The binder covers a mostly helical surface on an HTH arsR-type domain-containing protein from Salinigranum, where prolines and a tyrosine sit beside positively charged arginines. It is a 74-residue minibinder with two helices. All the structures and binding outcomes here are computed, and none is measured.

The target sequence: MPTPPIEVQLMNANARPADITHETRASLYDHLRAKPGTYLAALSDVAAIDAPRPTVRYHLKVLERRGLVTSEKRRGKRRFFPVGTAPDALELAMESAPARAVLEALAESADTVSGLAERVDRDPSTVTYHLSRLEDDGLVNRERQGQAVVNRLTPGARTVLGQGPLTSAEERAAASN

The starting binder: SEERRRRIARVKAEMEAADDEKDRLEDELDELEAEQARNDSPEVRFDKFIVKIELAAVERRLQVLVEEYMRLRQ

Here is the predicted structure of the unmutated complex.
Amino acid sequence: MPTPPIEVQLMNANARPADITHETRASLYDHLRAKPGTYLAALSDVAAIDAPRPTVRYHLKVLERRGLVTSEKRRGKRRFFPVGTAPDALELAMESAPARAVLEALAESADTVSGLAERVDRDPSTVTYHLSRLEDDGLVNRERQGQAVVNRLTPGARTVLGQGPLTSAEERAAASN
Amino acid sequence: SEERRRRIARVKAEMEAADDEKDRLEDELDELEAEQARNDSPEVRFDKFIVKIELAAVERRLQVLVEEYMRLRQ
């Protein structure tokens, strides 16, 4: 197995991997943390990534299966986002007792607005308000299941609530596996 | 080595061409889905079936090419 030379200024702490595929997947994750919403063709053109679109797509699927990245179609292109956008958004949400109660209830199980309102003992309008803000912050997704809308923690929010914040090295290692 | 770089470049070129063909087929399928929504017919259904077969073939080829590219880059 040939080992290409590695001149990686963007990854000073661990710039010498023998497996370039691990470097590429970690670089993709790093880029998406810096620039959420980047679409596939733009990712393949990033110098630190420098890989064909089908190869980038493969690595994004791995990141999605691992719960580190999600995607949605915006402005005609599928764009990719890190799951659980930032510890700062979660920390801010957890400072609000009503928002914290909603997040903790969702950590136990996804639910409708009415179910959450009952579980957290608050008016449905209050729950709706906090869910909208949590959705804007990337902590909650809404899914239609039949005629109901079910609210669910994003995979990143679930990870952060369950494990605490990852270091950049741990995130790159998880993305590279 | 220069020979390995040539193999990588060749696989990359084939991958890009197949990916372009996949994009064309996906656009064709989107057009057929729009036509079906306006006027569903046996002809549109048959055309969609054919395009889906072609998409499956190009996706299989892309999977092989991606695996080869990754092996060459290891």

What impact does M70Y have on binding? Met70, in the binder's second helix, rests against target Tyr58. Predicted binding strength decreases. The model cannot place this variant reliably, so the contacts offer no explanation.

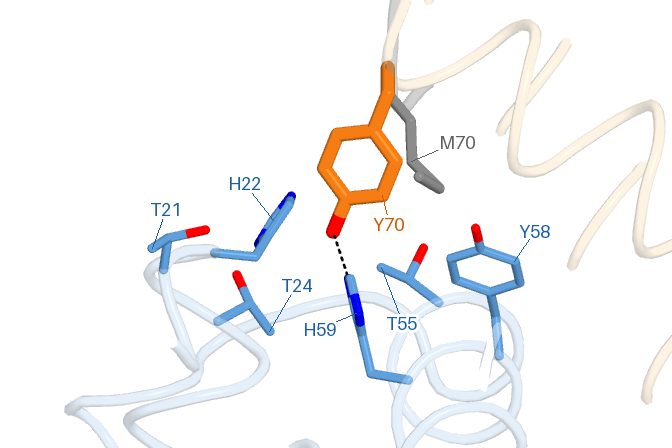
M70Y near target Thr55, Tyr58 and His59, with the old side chain gray, the new one orange and the target's residues blue. These views use one predicted model apiece and draw its polar contacts as dashes; the discussion ignores those that don't recur across predictions.

What should we expect from K12R+D23L+Y69A? Binder Lys12 and Tyr69 both lean on target Pro52, while Asp23, in the first helix, forms a salt bridge with target Arg53. Binding is probably diminished, and no dependable pose emerges. Losing a ring and a charge pair could both hurt, but their effects cannot be separated.

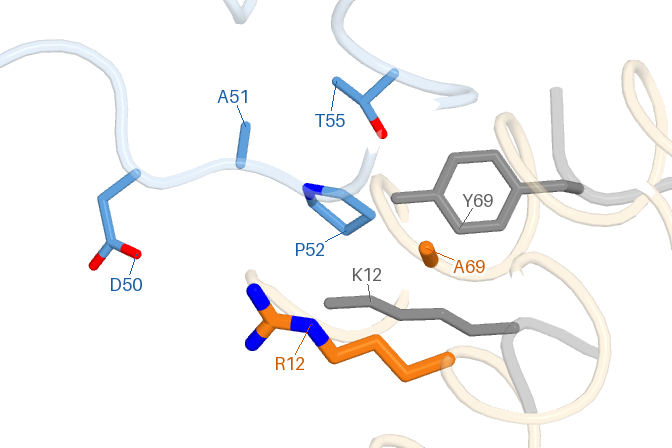
K12R and Y69A near target Pro52 and Thr55.

Does R4T+K22G+Y69K enhance affinity, reduce it or leave it alone? Binder Arg4 has no lasting contact, Lys22 sits near the like charge of target Arg57, and Tyr69 covers target Pro52. It is predicted to reduce affinity, with an uncertain pose. Glycine may loosen the helix, and lysine is a poor stand-in for a ring.

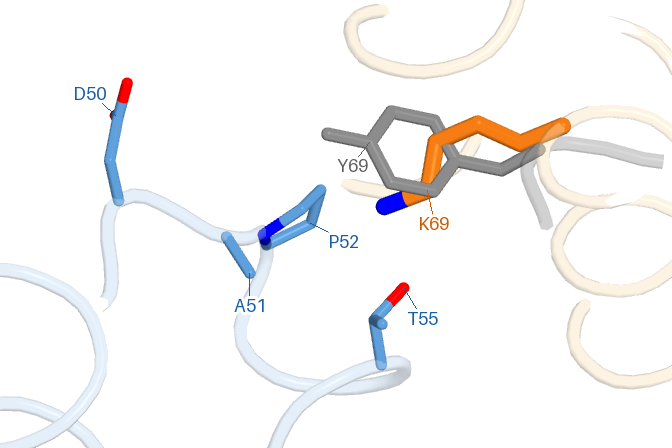
Y69K near target Pro52 and Thr55.

Is Y69D bad news? This time only the binder tyrosine on target Pro52 changes. Yes, predicted binding suffers, and the placement is unreliable. A short, charged aspartate probably cannot cover the proline's nonpolar ring.

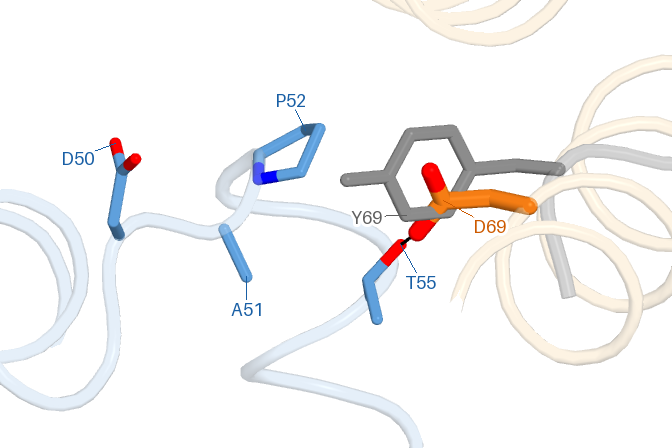
Y69D near target Asp50 and Pro52.

How does V66M affect binding? Binder Val66, in the second helix, nestles among target Pro54, Thr55 and Tyr58. Computed binding strength decreases. There is no trustworthy pose to inspect, but methionine may be too long for a spot that suits compact valine.

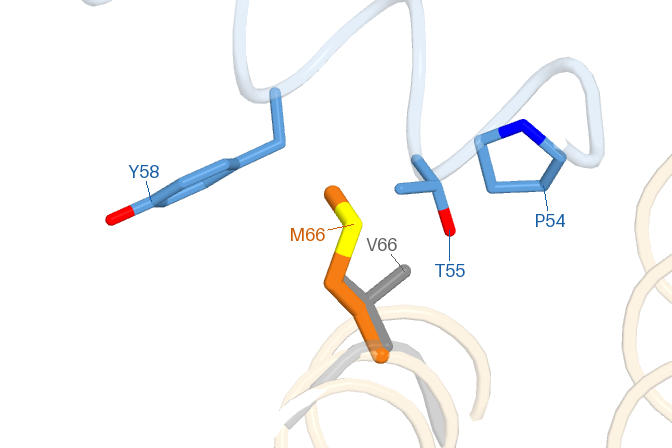
V66M near target Pro54, Thr55 and Tyr58.

What is the likely outcome of D27A+M70Y+R73M? Of these binder residues, only Met70 holds a steady contact, with target Tyr58. Expect diminished binding. The pose is again unresolved, leaving the cause open.

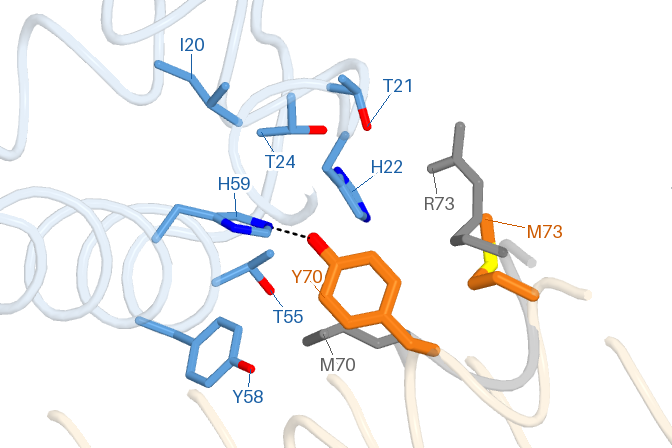
M70Y and R73M near target Ile20, Tyr58 and His59.

How should we classify E59H? Binder Glu59, in the second helix, has no regular partner on the target. The prediction is neutral. Histidine finds no partner either, which probably explains the indifference, and the change is not kept.

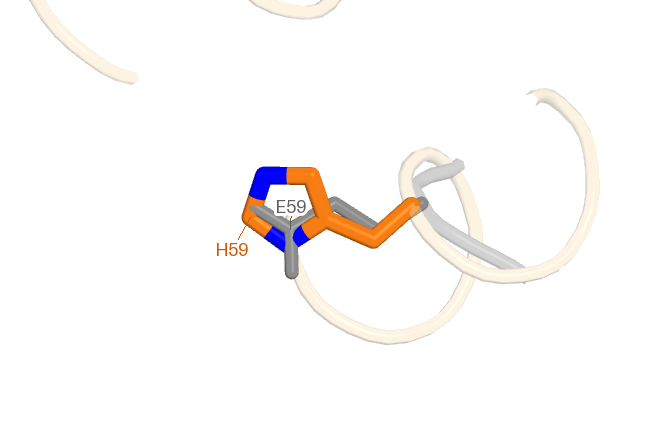
E59H, with no target residue close enough to draw.

Does D20N+D23A+Y69F spell trouble? Binder Asp20 grazes target Arg53, Asp23 pairs with that arginine, and Tyr69 lies on target Pro52. No, modelled binding is about the same. Asn20 still grazes the arginine, Ala23 gives up the salt bridge, and Phe69 lies against target Pro52 and Thr55. The ring seems to matter more than its hydroxyl, though gains and losses could be cancelling. The starting binder remains the best design so far.

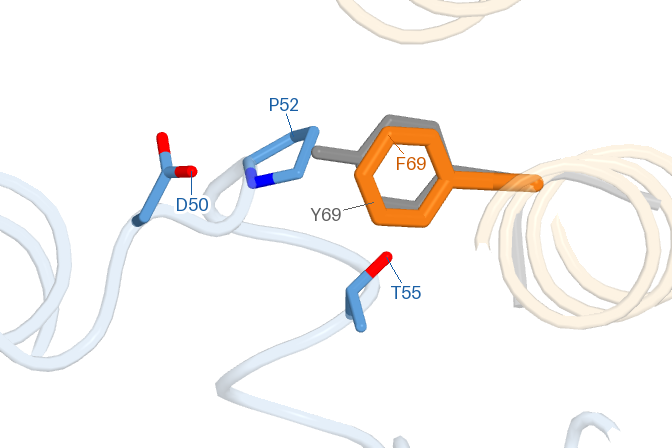
Y69F near target Pro52 and Thr55.

What does D19E+D20E+V66M do to binding? Binder Asp19 touches target Pro54 and forms salt bridges with target Arg53 and Arg57. Binder Asp20 brushes that Arg53, and Val66 sits among target Pro54, Thr55 and Tyr58. Predicted strength decreases, with no settled pose. V66M is unfavorable alone, so this round says little about the longer acids.

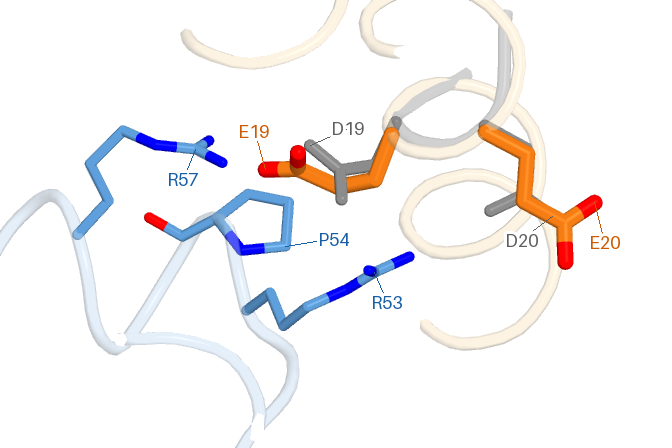
D19E and D20E near target Arg53, Pro54 and Arg57.

What can we expect when Y69H replaces the binder tyrosine on target Pro52? Binding is probably diminished, and the model is unsure of the placement. Histidine is aromatic, but may be too small and polar to do the job of tyrosine or phenylalanine.

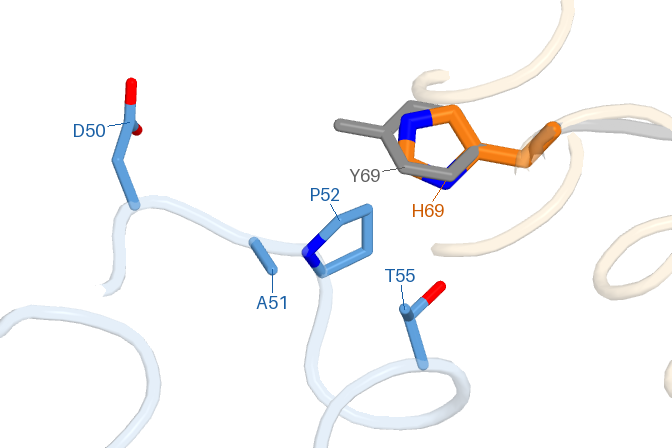
Y69H near target Pro52 and Thr55.

Is E16Y+M70Y+R73M affinity-enhancing, affinity-reducing or neutral? Binder Glu16, in the first helix, and Arg73 lack steady contacts, while Met70 meets target Tyr58. It is predicted to enhance affinity, and becomes the best design so far.

The binder shifts. Its Tyr16 lies across target Pro52, Arg53 and Pro54, while its Tyr70 reaches target Pro17, Ile20 and Thr55 and hydrogen-bonds to target His59. Binder Met73 finds no stable partner, and binder Met15 trades target Pro52 for Thr55. The new rings plausibly cover more nonpolar surface. Since M70Y fares poorly in earlier rounds, it may need Tyr16 and the shifted pose, but no variant tests E16Y alone.

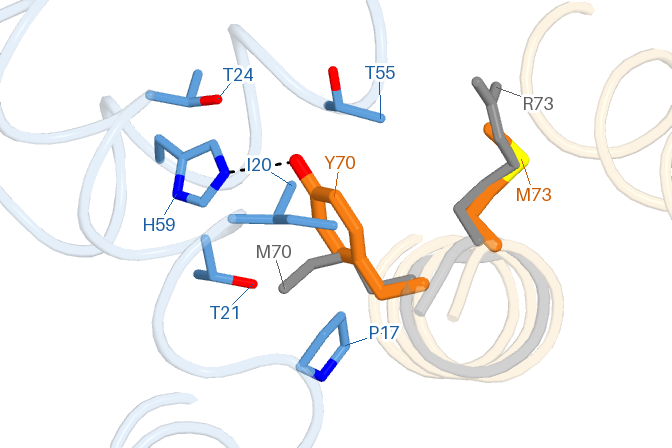
M70Y and R73M near target Pro17, Ile20 and His59.

Is E67N+Y69E+Q74A bad for this new design? Binder Glu67 skims target Tyr58, Tyr69 covers target Pro52 and Thr55, and the terminal Gln74 rests on target Arg16 and Pro17. Yes, predicted binding suffers badly, and no reliable pose remains. A charge at binder position 69 is again a suspect, though the other changes may contribute.

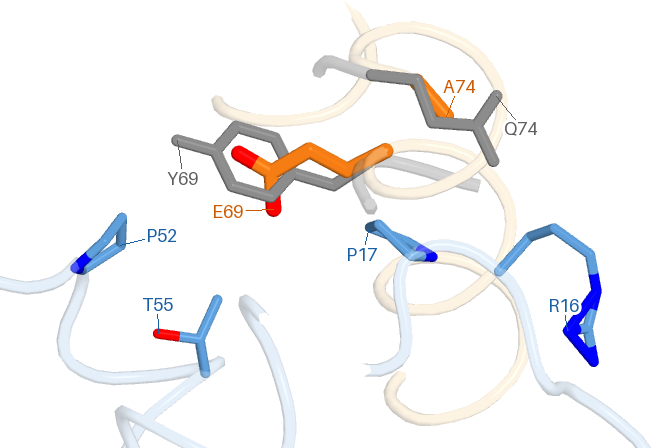
Y69E and Q74A near target Arg16, Pro17, Pro52 and Thr55.

What impact does D23E+D27N+L62D have? Binder Asp23 now pairs with target Arg57, Asp27 just reaches target Lys73, and Leu62 lightly touches target Pro54 and Arg57. Computed binding strength decreases sharply, and the pose is uncertain. A charge replacing leucine at the interface could be costly, but no change is isolated.

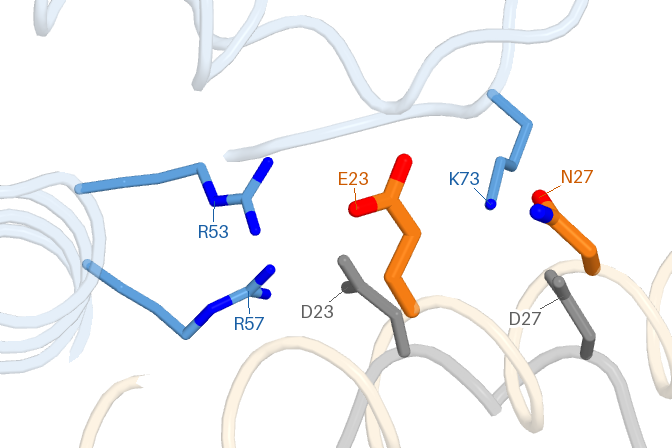
D23E and D27N near target Arg53, Arg57 and Lys73.

What is the expected outcome of E59K? Since the shift, binder Glu59 forms a salt bridge with target Lys61. Binding is probably much diminished, with no convincing pose. The reversal likely turns attraction into repulsion. The earlier tolerance of histidine comes from a design without this pairing.

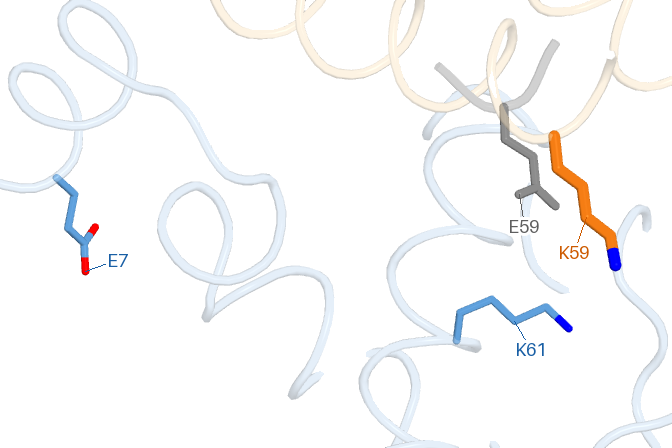
E59K near target Glu7 and Lys61.

Which class does K22L fall into? Binder Lys22 lies against target Arg57, with its positive charge close to both that residue and target Lys61. It is strongly affinity-enhancing in the model, giving a new best design so far.

Leu22 keeps the contact with target Arg57, presumably along its nonpolar stem, without the repulsion. Nearby, binder Asp19 gains a backbone hydrogen bond with that arginine, and binder Asp23 takes over from Asp20 in pairing with target Arg53. Glycine also removes the charge in an earlier round, but offers no side chain for packing and arrives alongside Y69K.

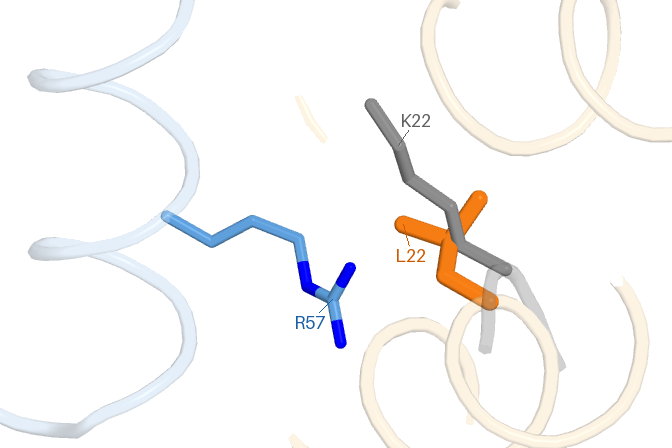
K22L beside target Arg57.

Is K12L bad news? Binder Lys12 now only brushes target Pro52. No, the prediction is neutral. Leucine settles against target Gln9 and Pro52, but these contacts evidently add little, so lysine stays.

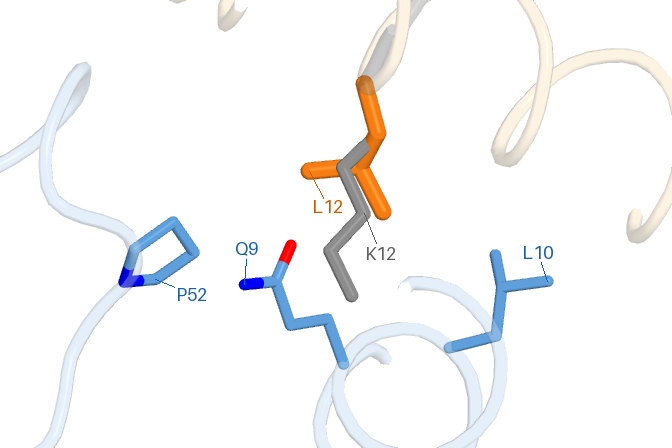
K12L near target Gln9, Leu10 and Pro52.

How does L29E+E43Q+K48I affect binding? Binder Leu29, in the first helix, and Glu43 and Lys48, in the second, have no consistent target contacts. Predicted strength is essentially unaffected. The replacements also stay clear, which probably explains it, although binder Tyr69 loses touch with target Pro52. These changes are not kept.

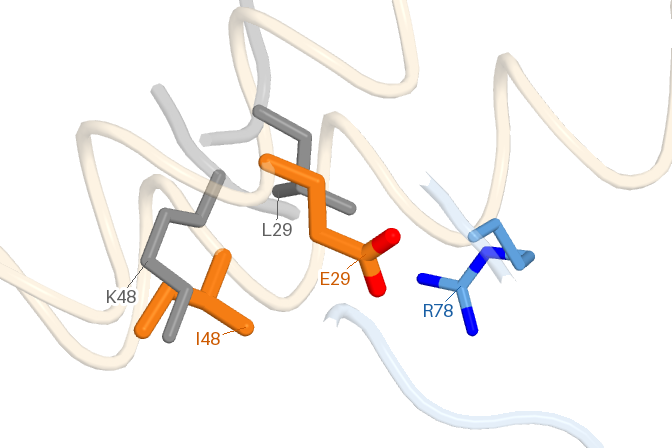
L29E and K48I near target Arg78.

The best design overall carries E16Y+K22L+M70Y+R73M. It has a confidently modelled interface and is predicted to bind far better than the starting binder.

Its sequence: SEERRRRIARVKAEMYAADDELDRLEDELDELEAEQARNDSPEVRFDKFIVKIELAAVERRLQVLVEEYYRLMQ

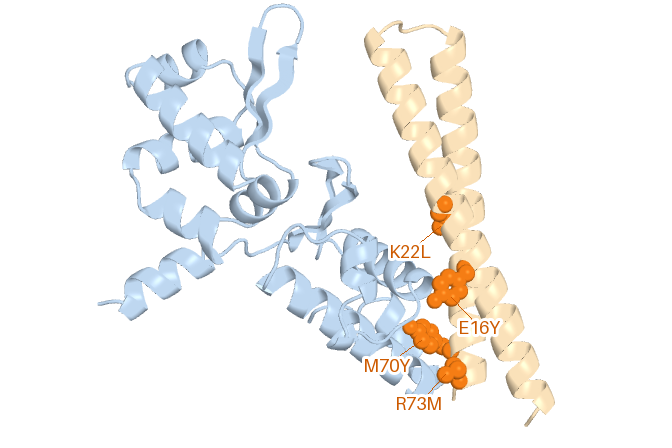
The final complex, with the target pale blue, the binder pale orange and the side chains that differ from the start as orange spheres.

So what does this target want? The predictions favor nonpolar cover over its Pro52, Pro54, Thr55 and Tyr58, supplied by binder Met15, Tyr16, a compact Val66 and a large aromatic ring at position 69. Together with Tyr16, they favor binder Tyr70, which reaches target Ile20 and Thr21 and hydrogen-bonds to target His59.

Around the target's positive charges, the favored design offers acids: binder Asp19 and Asp23 for target Arg53 and Arg57, Glu26 for Arg57, Asp30 for Lys73 and Glu59 for Lys61. Binder Leu22 and Leu62 add uncharged packing against target Arg57. Not all these contacts are tested individually, and the clearest single gain comes from leucine at 22. On the binder, the predictions argue against lysine at 22 or 59, methionine at 66, and small or charged side chains at 69.